The target is a glyoxalase superfamily protein from Actinomycetes.

Target sequence: MSAEDRPHAEEVVPILRVRDAGVAVRWYARLGFVQQWEHRFEPGFPVFTEVARGRVRLYLSEHEGDARPDTLVYLRVADVDAVAAEFGVHPEQAPWGPELELRDPDGNRLRVGPVGA

Starting minibinder sequence: SKFMERAKRRAEREIKKKKLPYRVEIKKDKKGNLYLEFIDLKTGKSAKLSEIFLRRVGAMWAFKFAFDYFARR

In silico complex, binder last:
């Protein structure tokens, strides 16, 4: 995805603290995120990377003193039940639709709910 | 590019302000992509910041990461 069509939309990109970007990228892939690029000065040094699901982008940072651990993000998706099935969890049924919460490998929390709620 | 020239000037200001023994130059990789190369004049160590990294992370944070890299043993 290129940077075209950016002038009409502002966005927020959460930066999540992770211990191992490779592990995190694989975990976020289960949520449909695809790694876009990464940066590392040399092997053994911290990685900074972007993962994207459609227009939703997250940064994942291994750098100390950058993102704080234990961040909470709310992710709205078209098919909450598909996410629930992938992770083997039962979503709670709220008046606006199913909701669930996941923890990534580093303790960041993702609440997952339906678009349009 | 105007972005990379501005990034280089900002890096030079930070290096001077902190009195760090680094140089920074704009370089091009084999595919024609621009990057900043920082060189630690005391050790000869090199740190590269790609244009995409500078644009997405923000130049000042990217510089901080490069300076932290040089400071590690």

Every structure and effect described here comes from a computed prediction of the interface, and none has been measured.

Trial 1 applies p.Leu49Tyr/p.Phe65Asn to the starting binder, which is the initial baseline. Predicted affinity is far lower. In the baseline, Leu49 on strand 3 rests on target Phe41, and Phe65 on helix 3 lies against target Phe41, Phe48, His63 and Asp66. The variant cannot be placed reliably on the target. Crowding at 49 and lost hydrophobic surface at 65 are both plausible causes.

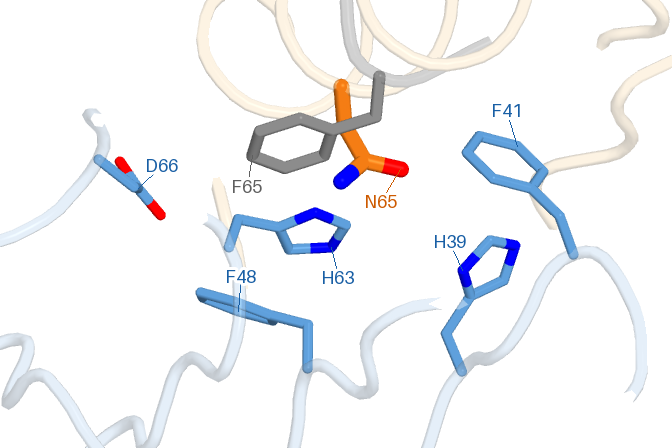
Binder substitution p.Phe65Asn, with the old side chain gray, the new one orange, and target His39, Phe41, Phe48, His63 and Asp66 blue. Here and below, any dashes link polar atoms that lie close in one sampled model; the text counts only contacts that most of the models share.

Trial 2 makes the single substitution p.Phe65Lys, and the modelled interface improves. Lys65 keeps the contacts with target Phe41 and His63, gives up Phe48, and forms a salt bridge with Asp66. Binder Trp61 also gains packing against target Ile15 and Phe48. Lysine probably suits this spot because its hydrocarbon stem can lie along aromatic rings while its charged tip reaches the carboxylate. This variant becomes the baseline.

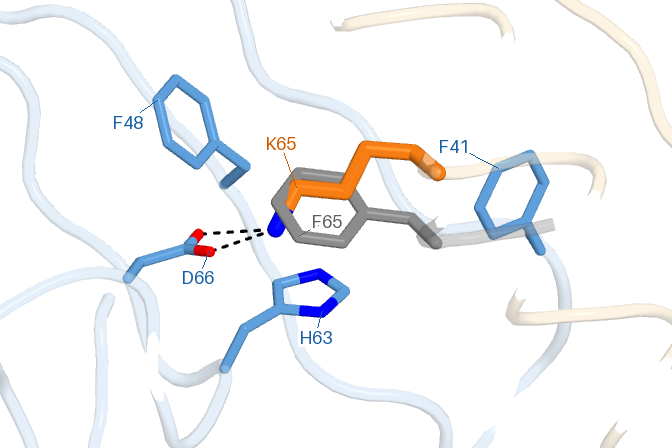
Binder p.Phe65Lys beside target Phe41, Phe48, His63 and Asp66.

Trial 3, p.Val57Glu/p.Lys65Phe, is predicted to diminish binding sharply. Baseline Val57, on helix 2, sits among target Trp37, Phe48 and Tyr59, and the variant has no dependable binding geometry. Restoring Phe65 removes the salt bridge to target Asp66, but the starting design docks with that phenylalanine. Suspicion therefore falls on Glu57, which would bring a charge into an aromatic patch.

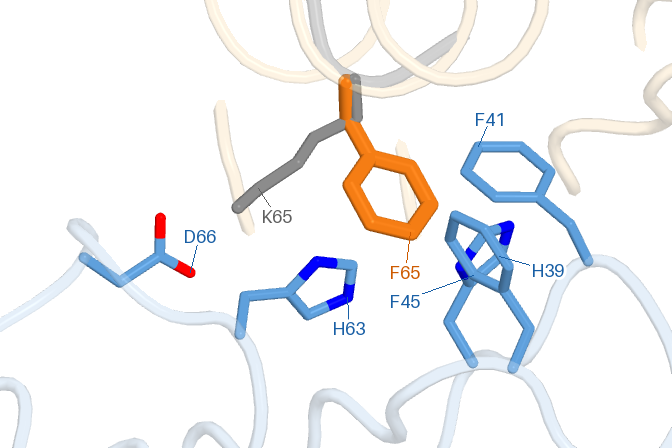
Binder p.Lys65Phe, superimposed on the earlier design's pose, with target His39, Phe41, Phe45, His63 and Asp66.

Trial 4 combines p.Arg56Lys/p.Asp68Lys and is expected to give a weaker binder. On helix 2, Lys56 retains the arginine's packing on target Trp37, salt bridge to Glu50 and backbone hydrogen bond to Tyr59, but no longer packs against target Arg57. On helix 3, Lys68 hydrogen-bonds to the backbone of target Glu64, where Asp68 had no lasting partner. Meanwhile binder Tyr69 loses target Glu42 and binder Arg72 leaves target Phe45, losses that may outweigh the new bond.

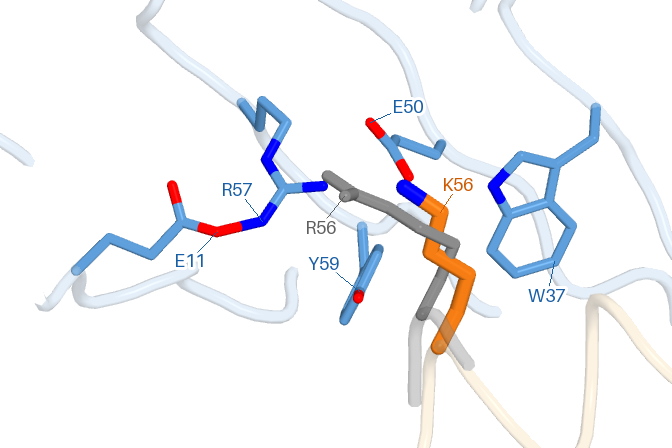
Binder p.Arg56Lys among target Glu11, Trp37, Glu50, Arg57 and Tyr59.

Trial 5 tests p.Arg56Lys alone. The modelled interface deteriorates severely, and no trustworthy arrangement of the complex emerges. Arginine's broad, flat end may fit between target Trp37, Glu50 and Arg57 better than an amine does in this background. Since lysine keeps most of those contacts in trial 4, however, they do not account for the size of the drop.

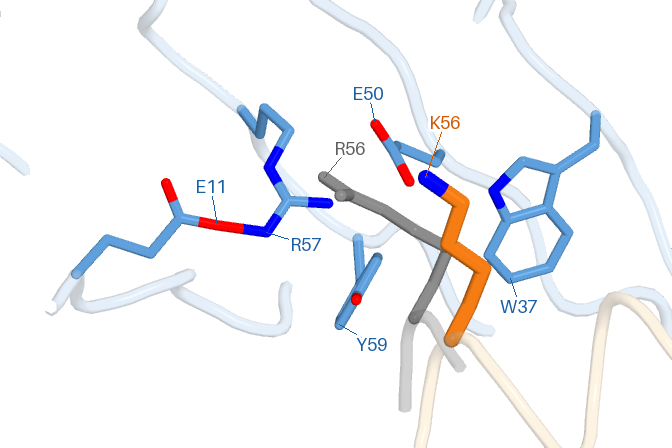
The p.Arg56Lys site of the binder, facing target Trp37, Glu50, Arg57 and Tyr59.

Trial 6 introduces p.Leu49Tyr/p.Phe53Trp, a pair expected to hurt greatly. Baseline Phe53, on helix 2, nestles against target Trp37, His39 and Phe48, while Leu49 meets target Phe41. With both side chains enlarged, the binder's position becomes uncertain. There may be too little room for the extra bulk, although neither substitution can be blamed individually.

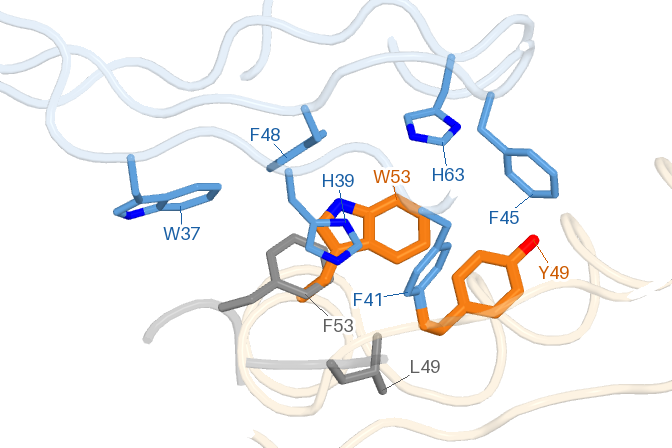
Binder p.Leu49Tyr/p.Phe53Trp with target Trp37, His39, Phe41 and Phe48.

In trial 7, p.Phe53Tyr/p.Arg56Glu, predicted affinity is lower. Tyr53 keeps the partners of the phenylalanine. Glu56 forms salt bridges with target Arg6 and Arg57 and adds a hydrogen bond to Tyr59, but target Glu50 is now a neighbor of like charge. The binder shifts, so that its Ser46 and Lys48 engage target Glu42 while its Trp61 leaves target Ile15, Phe48 and Asp66. The new polar contacts apparently fail to repay the repulsion and lost packing.

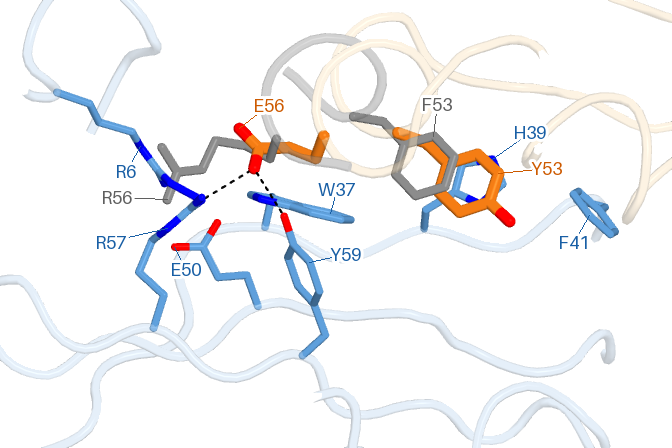
Binder p.Phe53Tyr/p.Arg56Glu with target Arg6, Trp37, His39, Glu50, Arg57 and Tyr59.

Trial 8 carries p.Leu49Ile/p.Val57Met and is expected to be a much weaker binder. Both substitutions preserve hydrophobic character, at 49 against target Phe41 and at 57 against target Trp37, Phe48 and Tyr59, yet the variant finds no convincing fit. Shape may matter as well, since isoleucine branches closer to the backbone than leucine and methionine is longer than valine.

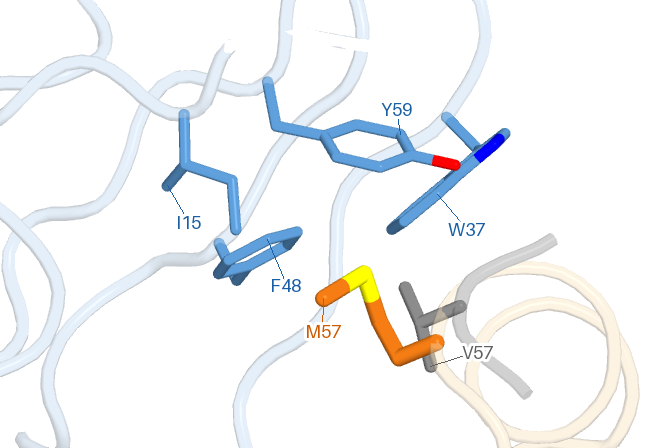
Binder p.Val57Met near target Ile15, Trp37, Phe48 and Tyr59.

Trial 9 is p.Arg56Phe, which is predicted to diminish binding greatly. A phenyl ring could in principle lie on target Trp37, but it cannot replace the arginine's salt bridge with target Glu50. The complex is too uncertain to yield contacts, so the cost of leaving that carboxylate unpaired remains an inference.

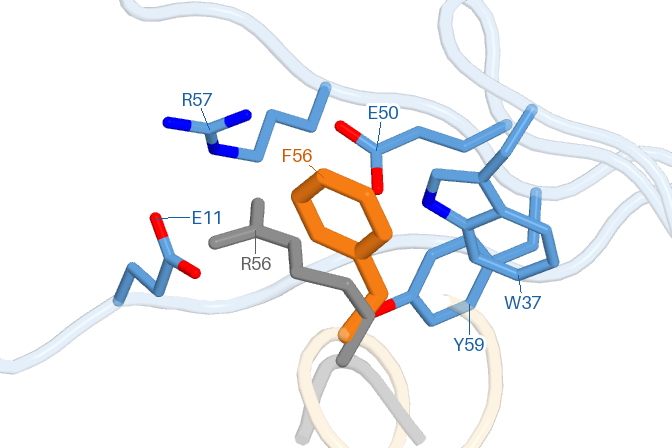
Binder p.Arg56Phe, overlaid on the earlier design's pose, with target Trp37, Glu50, Arg57 and Tyr59.

With p.Trp61Tyr/p.Lys65Tyr in trial 10, the modelled interface deteriorates. Baseline Trp61, on helix 3, reaches target Ile15, Phe48 and Asp66, whereas the smaller Tyr61 makes no consistent contact. Tyr65 covers target Phe41, Phe48, His63 and Asp66, but offers Asp66 a hydrogen bond in place of a salt bridge. The lost packing, the lost charge pair or both could be responsible.

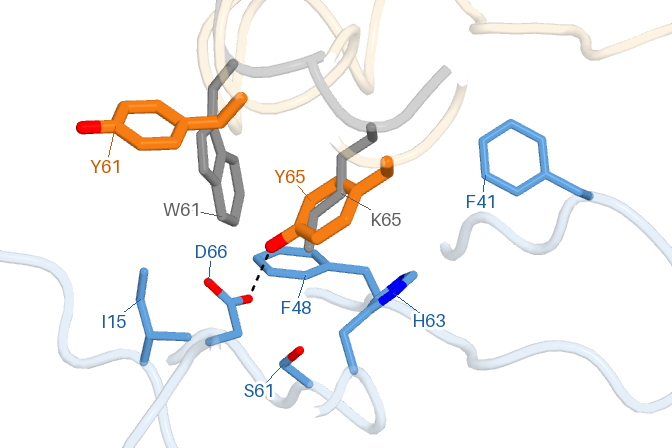
Binder p.Trp61Tyr/p.Lys65Tyr against target Ile15, Phe41, Phe48, His63 and Asp66.

Trial 11 pairs p.Arg56Lys/p.Phe70Leu, and predicted affinity is higher. Lys56 holds on to target Trp37, Glu50 and Tyr59, losing only the packing against Arg57. Binder position 70, on helix 3, has no sustained contact with the target as either residue. This variant differs from that of trial 5 only by Leu70, so the leucine makes the difference when Lys56 is present. The contacts do not show why, though a change in the binder's own packing is possible. Both substitutions enter the baseline.

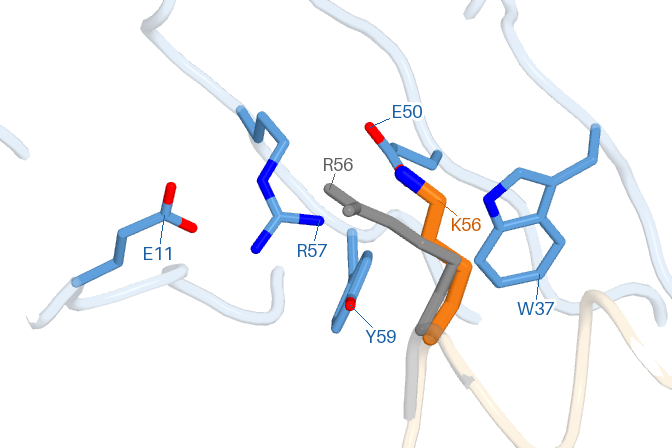
Target Glu11, Trp37, Glu50, Arg57 and Tyr59 around binder p.Arg56Lys.

Trial 12, p.Ala47Trp/p.Lys48Thr, is expected to hurt badly. On strand 3, Trp47 extends the alanine's contact with target Phe41 to Glu42, and Thr48 trades a backbone hydrogen bond to target His39 for bonds to the backbone of Phe41. Other contacts appear, including a salt bridge from binder Arg73 to target Glu42. However, binder Trp61 loses target Phe48 and Asp66, and binder Arg72 loses target Phe45. The strand's new attachments seem to come at the expense of packing elsewhere.

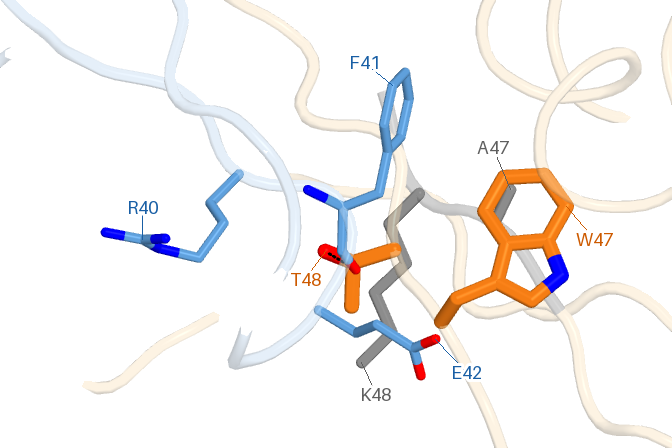
Binder p.Ala47Trp/p.Lys48Thr alongside target Arg40, Phe41 and Glu42.

Trial 13 makes p.Lys48Arg/p.Lys65Arg. Predicted affinity is much lower. Arg48 preserves the backbone hydrogen bond to target His39. Arg65 still meets target Phe41 and pairs with Asp66, but it packs against and hydrogen-bonds to target His63 instead of touching Phe48, as Lys65 does in the current baseline. Such modest differences leave the large loss unexplained, but conserving charge is evidently not enough.

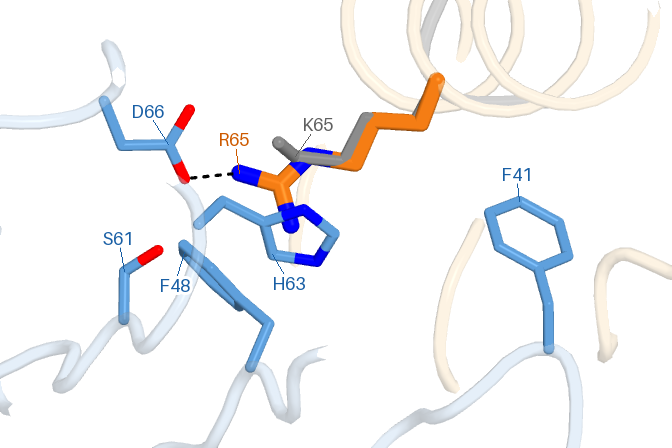
Binder p.Lys65Arg with target Phe41, Phe48, Ser61, His63 and Asp66.

Trial 14 brings in p.Phe53Thr/p.Lys65His, and the modelled interface deteriorates steeply. The short Thr53 reaches target His39 but neither Trp37 nor Phe48. His65 hydrogen-bonds to target His63 and Asp66, without the salt bridge or the Phe48 contact. Binder Lys48 also loses its bond to target His39, and binder Ile52 comes off target Trp37. Poorer coverage of the aromatic surface is a likely contributor, though the substitutions are not tested separately.

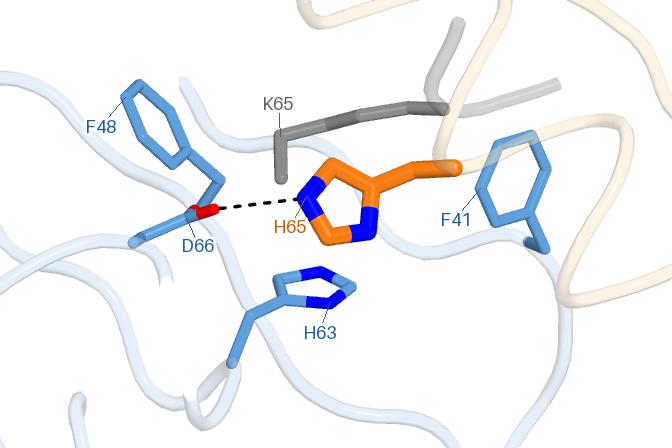
Binder p.Lys65His next to target Phe41, Phe48, His63 and Asp66.

Trial 15, p.Val57Asn, is expected to give a far weaker binder. Baseline Val57 touches target Trp37 and Phe48, and with asparagine there the binder has no well-defined placement. The residues are similar in size, which points to polarity: an amide would shed water here and find little to hydrogen-bond with among the rings.

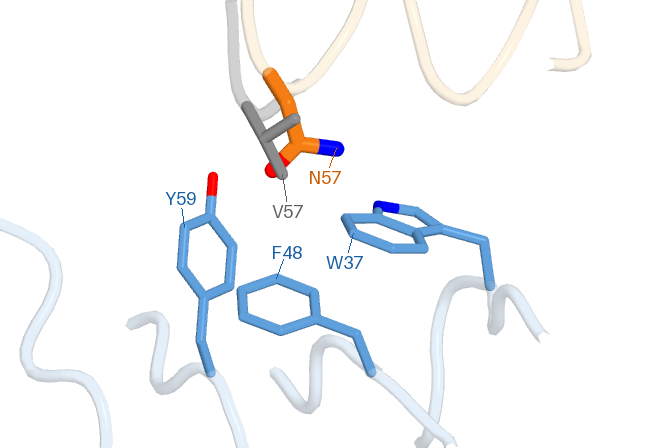
Binder p.Val57Asn facing target Trp37, Phe48 and Tyr59.

Trial 16 puts p.Val57Ser at the same position and is predicted to diminish binding. Ser57 still touches target Phe48 but loses Trp37. Binder Trp61 and Lys65 gain contact with target His63, and the salt bridge from Lys65 to target Asp66 disappears. Serine's small size may make it less disruptive than asparagine, but it supplies less nonpolar surface than valine.

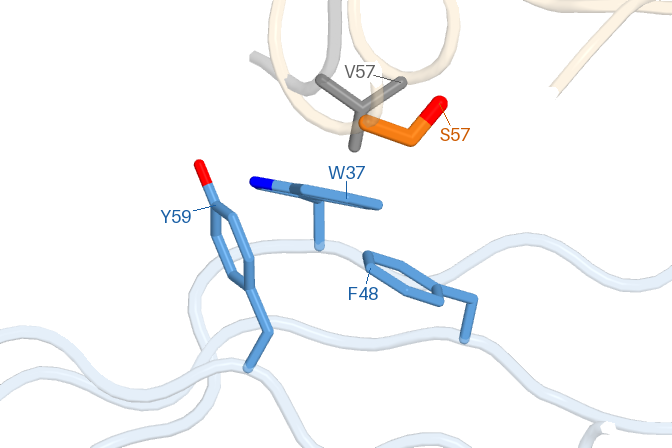
Target Trp37, Phe48 and Tyr59 around binder p.Val57Ser.

Trial 17 applies p.Ser50Pro/p.Asp68Lys, which is predicted to boost binding. Neither original residue has a persistent target contact. Pro50, on strand 3, now rests against target His39, Lys68 only grazes target Glu64, and binder Lys65 adds packing on target His63. Proline may supply nonpolar surface and stiffen the backbone, while lysine may suit the acidic target loop better than aspartate, but their shares cannot be separated. Both are kept.

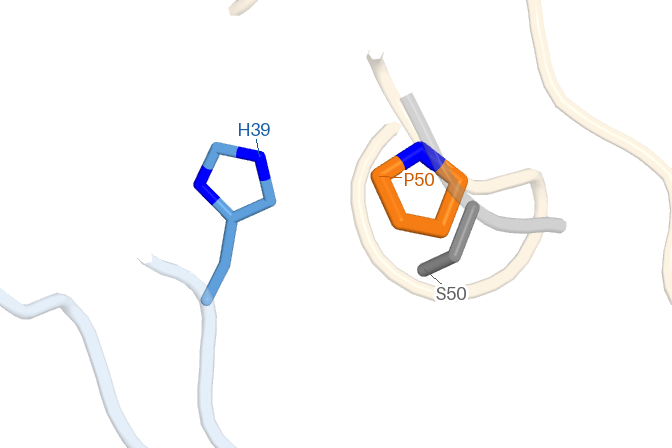
Binder p.Ser50Pro beside target His39.

The best design overall is that of trial 17, which carries p.Ser50Pro/p.Arg56Lys/p.Phe65Lys/p.Asp68Lys/p.Phe70Leu. Its interface is modelled with confidence, and its predicted affinity is far higher than that of the start.

Final sequence: SKFMERAKRRAEREIKKKKLPYRVEIKKDKKGNLYLEFIDLKTGKSAKLPEIFLRKVGAMWAFKKAFKYLARR

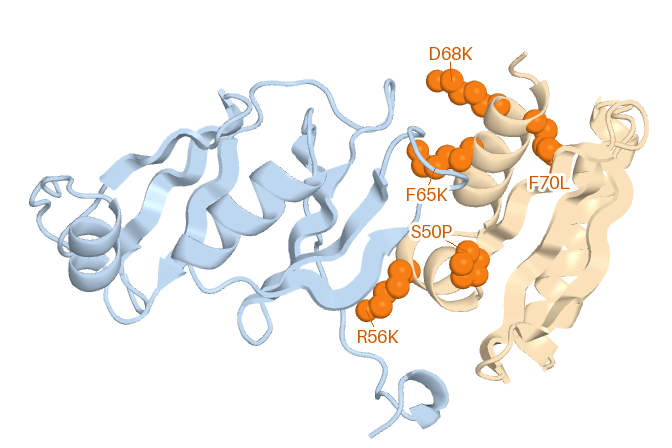
The whole final complex, with the target pale blue, the binder pale orange and side chains that differ from the start as orange spheres.

The predictions favor a binder that covers target Trp37, His39, Phe41 and Phe48 with closely fitted nonpolar side chains. Binder Ile52, Phe53 and Val57 do this from helix 2, with phenylalanine preferred at 53 and a compact hydrophobic residue at 57. Binder Ala47, Leu49 and Ala66 gather around target Phe41, while Pro50 and the backbone of Lys48 meet target His39. Binder Tyr69 and Arg72 extend the interface over the target loop bearing Glu42 and Phe45.

Positive charge is favored at binder position 65, where lysine combines packing with a salt bridge to target Asp66, and at 56, opposite target Glu50. Lys56 is favored only alongside Leu70, and Lys68 only in the design that also has Pro50, so these are best carried over together.

The predictions disfavor polar residues at binder position 57 and loss of the positive charge at 56. Variants with bulkier residues at 47 or 49, a resized side chain at 53, tyrosine at 61 or arginine at 48 and 65 also fare worse, although that evidence comes from paired substitutions. Extra hydrogen bonds and salt bridges are not expected to help when existing packing on the target's aromatic rings is lost in exchange.